Student: The target is a eukaryotic rhamnose mutarotase, and the site is mostly helical, with charged side chains beside greasy ones. How can a nanobody cover the greasy parts without leaving charges buried and unpaired?

The target sequence is: MAPKRVCQIIRIKPDRLDEYVHLHANAWPGVLETLEQAHFKNYTIHHYAENNLLIAHFTYVGDDWEGDCQKIAENEETRRWWALTDGMQESLVEGATGSGGEKGWWVDLPEVFHFEGSR

The starting nanobody is: QVQLQESGGGLVQPGGSLRLSCAASGDFDSLFFSGWYRQSPGKQRELVATISRKGHIDHVYSVKGRFTISRENAKNAWYLQMNSLKPEDTGVYYCHAIDDDSRESWGQGTQVTVSS

Tutor: We can judge that edit by edit, comparing each trial with the parent, the best design so far. Every complex is a model and every outcome a prediction, not a measurement. Numbering runs sequentially along each chain, with no antibody scheme.

Student: Suppose I drop the binder with S to Y at position 52 and H to R at position 56. Would I miss a better one?

Tutor: No, predicted binding falls sharply. In the parent, both CDR2 residues hydrogen-bond to target E19, and H56 rests against target R16. The variant has no reliable modelled placement. Tyrosine may crowd the site, or arginine may repel R16, but the edits can't be separated.

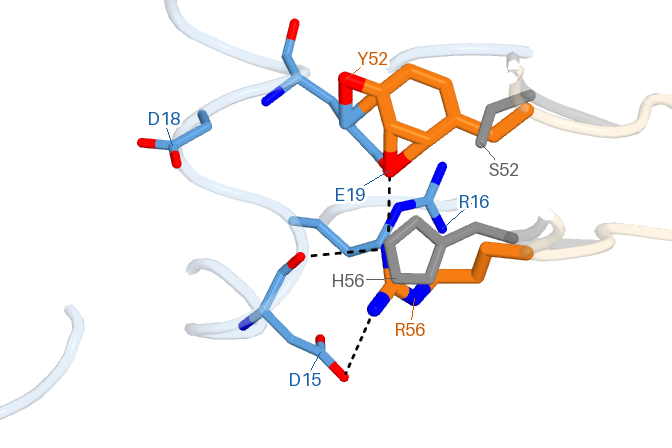
S to Y at position 52 and H to R at position 56 near target D15, R16, D18 and E19, with old side chains gray, new ones orange and target residues blue. Here and below, any dashes link polar atoms that lie close in one sampled model; the text counts only contacts that most of the models share.

Student: What would you expect from D to V at position 100?

Tutor: Expect roughly unchanged binding. In CDR3, aspartate lies against target H22, while valine makes a backbone hydrogen bond to it, which needs no particular side chain. The parent stays.

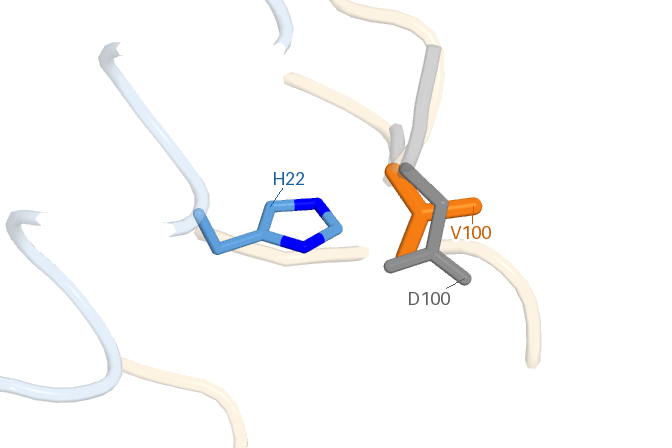
D to V at position 100, beside target H22.

Student: Weaker or stronger: the binder with K to H at position 54?

Tutor: Weaker, in the prediction. This CDR2 lysine forms a salt bridge with target D18; histidine, shorter and mostly neutral, just leans on target E19. Binder F32 and F33 also lose touch with target L23 and L84, respectively. New hydrogen bonds elsewhere apparently don't compensate, so K54 stays.

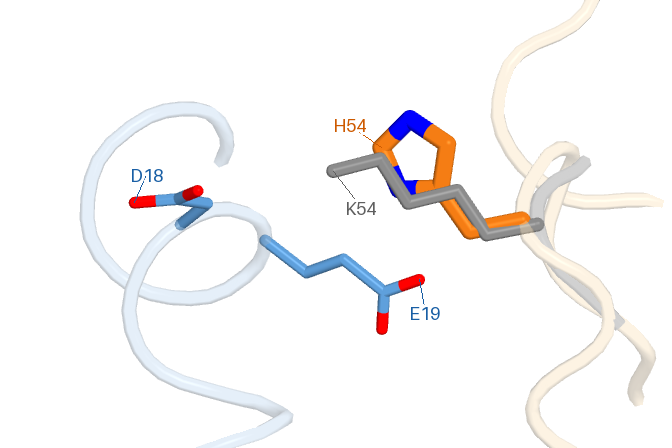
K to H at position 54, near target D18 and E19.

Student: With H to N at position 56, is binding tightened or loosened?

Tutor: Seemingly neither, in the model. Asparagine keeps histidine's contact with target R16 and its hydrogen bond to target E19, suggesting that a modest polar side chain is enough. The parent is unchanged.

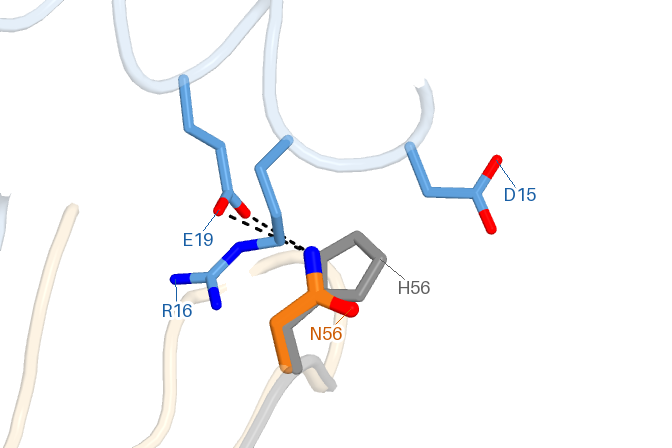
H to N at position 56, near target D15, R16 and E19.

Student: Would I miss a better binder by skipping F to T at position 32 with S to Y at position 52?

Tutor: No, computed binding is far weaker. The parent's F32, in CDR1, covers target E19, H22 and L23, and S52 bonds to E19. The variant finds no trustworthy position on the target. Tyrosine at 52 is common to both such failures, making it a suspect, though it is never tested alone.

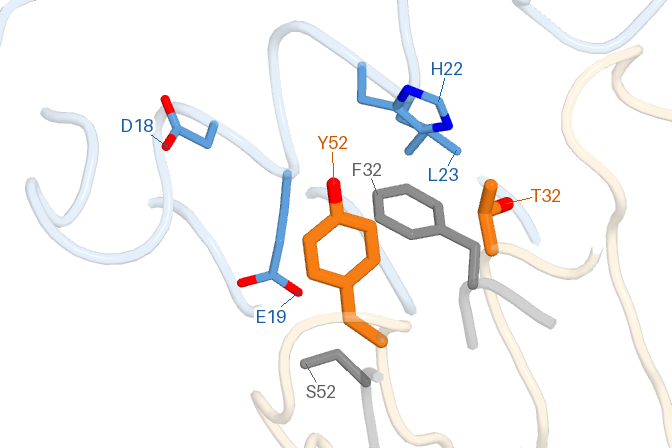
F to T at position 32 and S to Y at position 52, near target D18, E19, H22 and L23.

Student: What should I expect from D to Q at position 101?

Tutor: Expect about the same binding. Either side chain only grazes target N26, so this CDR3 charge probably matters little. The parent stands.

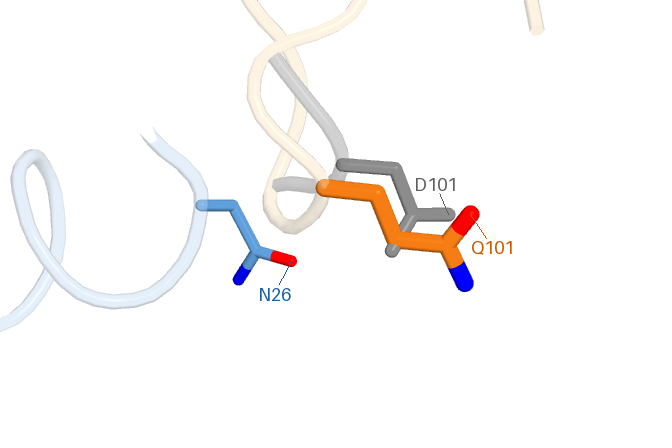
D to Q at position 101, beside target N26.

Student: Weaker or stronger: T to L at position 50 with D to L at position 100?

Tutor: Stronger, by prediction, and this becomes the parent. In CDR2, L50 meets target L84 as threonine did, but with a greasier side chain. L100 keeps the contact with target H22 and adds a backbone hydrogen bond. Binder E104 also no longer sits close to the like-charged target E77. Neither edit can take the credit alone.

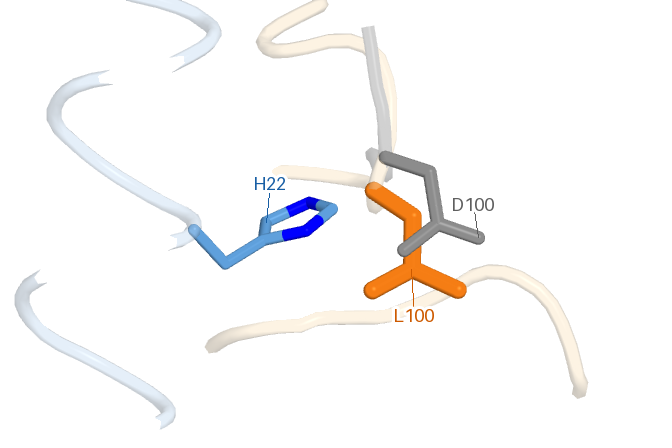
D to L at position 100, beside target H22.

Student: Do S to G at position 52 and R to Q at position 53 tighten or loosen binding?

Tutor: They loosen it greatly in the model. Glycine lacks the hydroxyl that bonds to target E19. Position 53 only skims E19 either way, but loses a positive charge near that acid, and binder K54 loses its E19 contact. Either edit could be responsible; neither is kept.

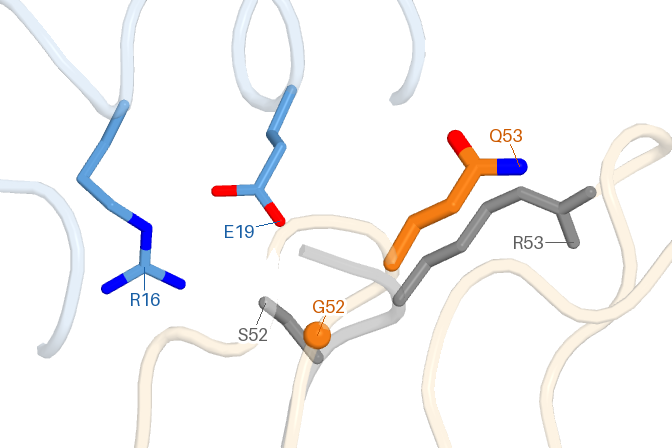
S to G at position 52 and R to Q at position 53, near target R16 and E19.

Student: If I leave out L to D at position 100, do I miss a better binder?

Tutor: No, it is predicted to bind about the same. Aspartate keeps both the backbone bond and the contact with target H22, so the earlier gain doesn't seem to need leucine here. The parent retains L100.

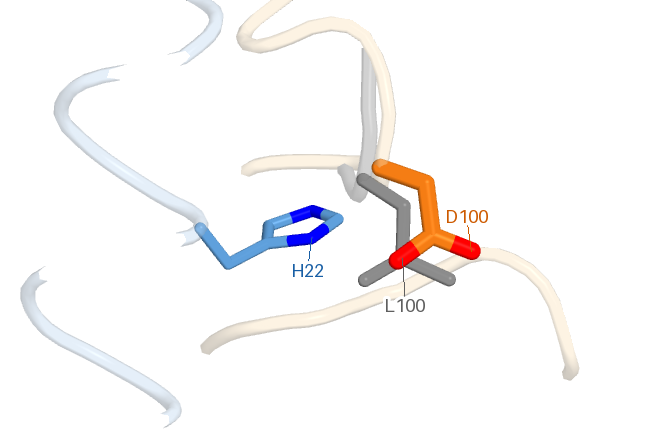
L to D at position 100, beside target H22.

Student: What would you expect with F to L at position 33?

Tutor: Expect much weaker binding. This CDR1 phenylalanine spans target L84 and M88, whereas leucine reaches only L84. The broad ring probably fills this hydrophobic patch as a smaller, branched side chain cannot. F33 stays.

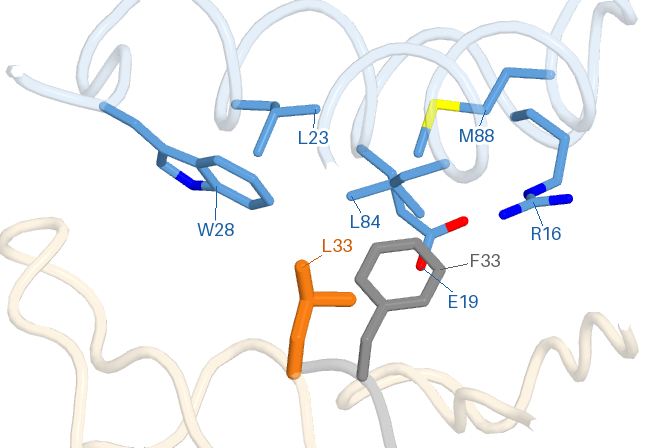
F to L at position 33, among target R16, E19, L23, W28, L84 and M88.

Student: Weaker or stronger with S to N at position 102?

Tutor: Stronger, as computed, giving a new parent. In CDR3, serine hydrogen-bonds to the backbone of target N26. Asparagine bonds to the backbone of target H22, L23 and N26, nestles against L23, and links through its own backbone to target W28. Binder D101 gains a backbone bond to N26 too. The longer amide seems well suited to exposed backbone where the helix gives way to a loop.

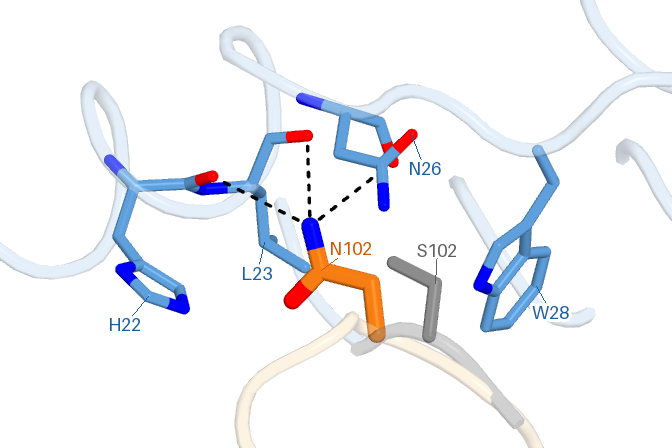
S to N at position 102, near target H22, L23, N26 and W28.

Student: Does L to T at position 50 tighten or loosen binding?

Tutor: Neither, by the look of the prediction. Threonine only brushes target L84, where leucine sat against it. With N102 present, that contact seems dispensable, leaving the source of the paired leucines' gain unclear. The parent keeps L50.

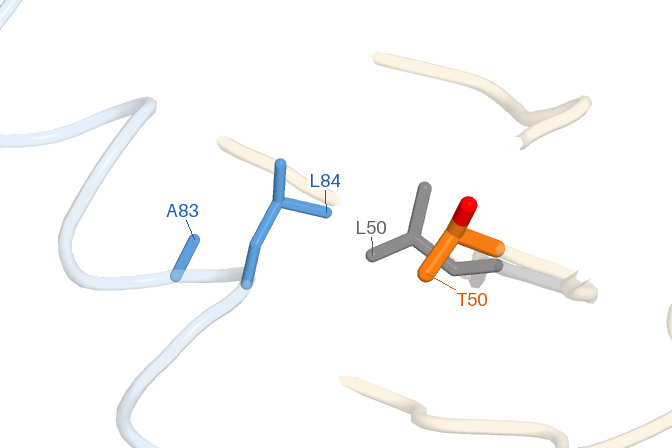
L to T at position 50, near target A83 and L84.

Student: Would dropping F to L at position 32 mean missing a better binder?

Tutor: No, predicted binding is about level. Leucine holds target H22 but gives up target E19 and L23. Binder F33 picks up both, which may cushion the loss. F32 remains.

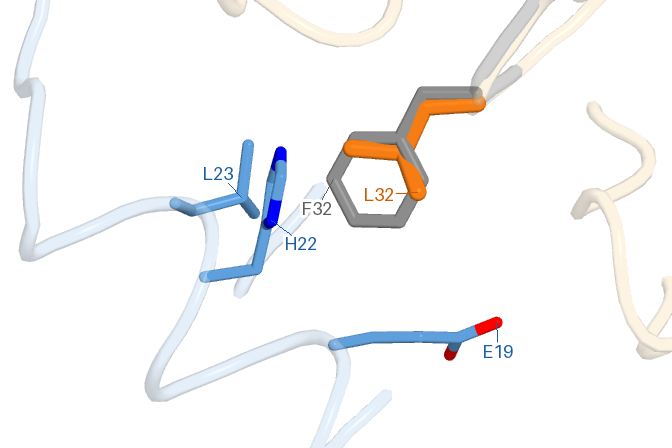
F to L at position 32, near target E19, H22 and L23.

Student: What would you expect from N to F at position 102?

Tutor: Expect far weaker binding. The ring touches target H22, L23 and N26, and the backbone link to target W28 survives, but the side-chain hydrogen bonds vanish. Binder L100 and D101 lose their backbone bonds too. Covering this polar spot apparently can't replace bonding to it, so N102 stays.

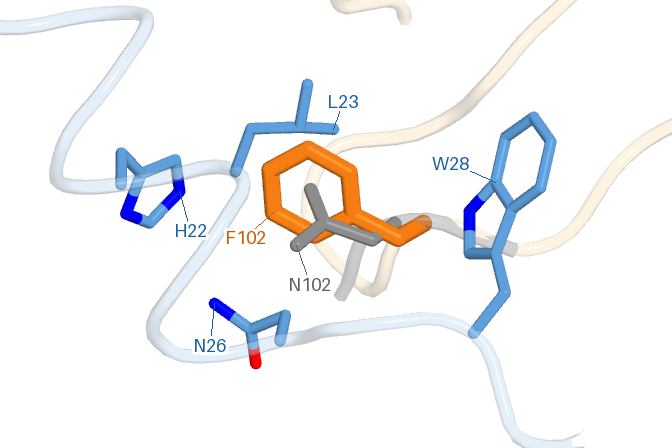
N to F at position 102, near target H22, L23, N26 and W28.

Student: Weaker or stronger: L to V at position 50?

Tutor: Neither, in the model. The shorter valine scarcely reaches target L84, again suggesting that leucine's contact there adds little. The parent holds.

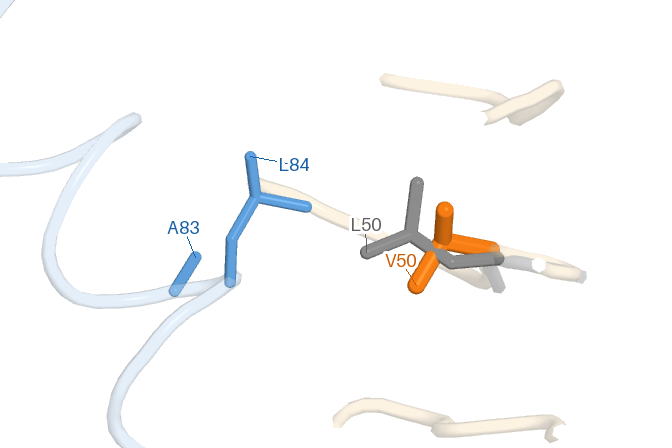
L to V at position 50, near target A83 and L84.

Student: With S to D at position 52 and D to R at position 58, is binding tightened or loosened?

Tutor: Much loosened, as predicted. D52 gains a salt bridge with target R16 but puts a negative charge beside target E19, serine's former partner. Position 58, also in CDR2, gives up its own R16 bridge for a hydrogen bond to the backbone of target A83. Mismatched charges are a plausible cause, with the blame undivided. Neither edit carries forward.

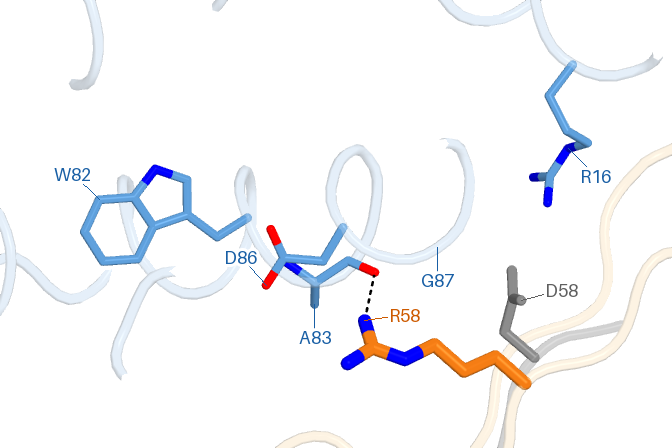
D to R at position 58, near target R16, W82, A83, D86 and G87.

Student: Would I miss a better binder by passing over L to G at position 50?

Tutor: No, predicted binding hardly changes, and the parent stays. Glycine gives up target L84 and makes no lasting contact. Binder F33 also loses target M88, so losing M88 probably doesn't by itself explain the earlier decline with leucine at 33.

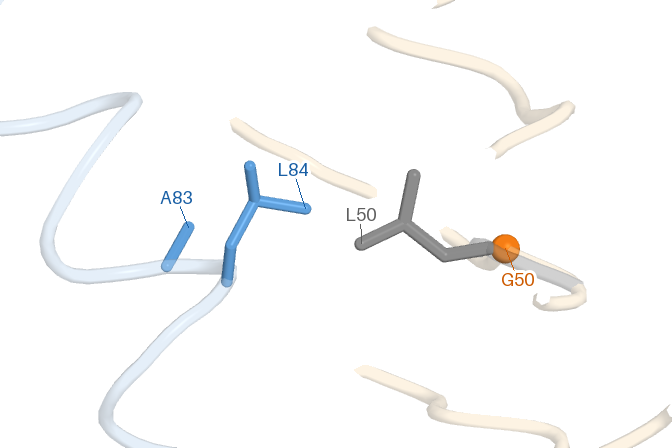
L to G at position 50, near target A83 and L84.

Student: Which design comes out best overall?

Tutor: The one with T to L at position 50, D to L at position 100 and S to N at position 102. Its modelled interface is confident, and it is predicted to bind far better than the start.

Its sequence is: QVQLQESGGGLVQPGGSLRLSCAASGDFDSLFFSGWYRQSPGKQRELVALISRKGHIDHVYSVKGRFTISRENAKNAWYLQMNSLKPEDTGVYYCHAIDLDNRESWGQGTQVTVSS

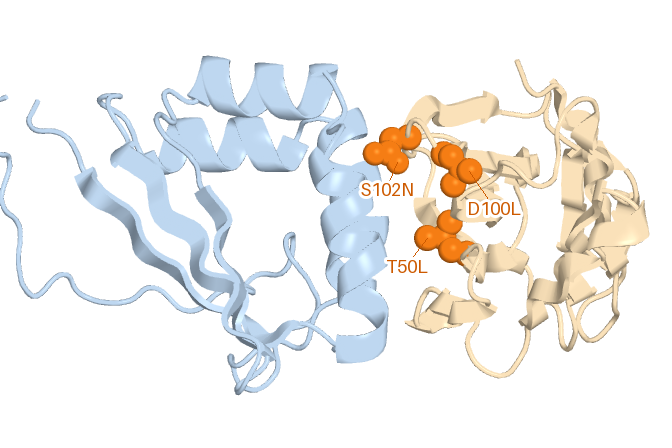
The whole final complex, with the target pale blue, the binder pale orange and side chains that differ from the start as orange spheres.

Student: So what does this target want from a binder?

Tutor: The predictions favor asparagine at binder position 102, bonding to the target backbone at H22, L23 and N26, and phenylalanine at 33, over target L84 and M88. In CDR2 they favor lysine at 54 for target D18, and histidine or asparagine at 56 for target E19. Keeping S52 for E19 and D58 for target R16 looks prudent, though that evidence comes only from paired edits. Binder Y37, E104 and W106 meet target R80, and I98 meets target W28 and L84, but none is tested.

Positions 50, 100 and 101 tolerate the changes tried, and 32 accepts leucine. The models argue against a greasy ring at 102, a smaller side chain at 33 and losing the charge at 54, and, less certainly, against bulk, a missing hydroxyl or a negative charge at 52.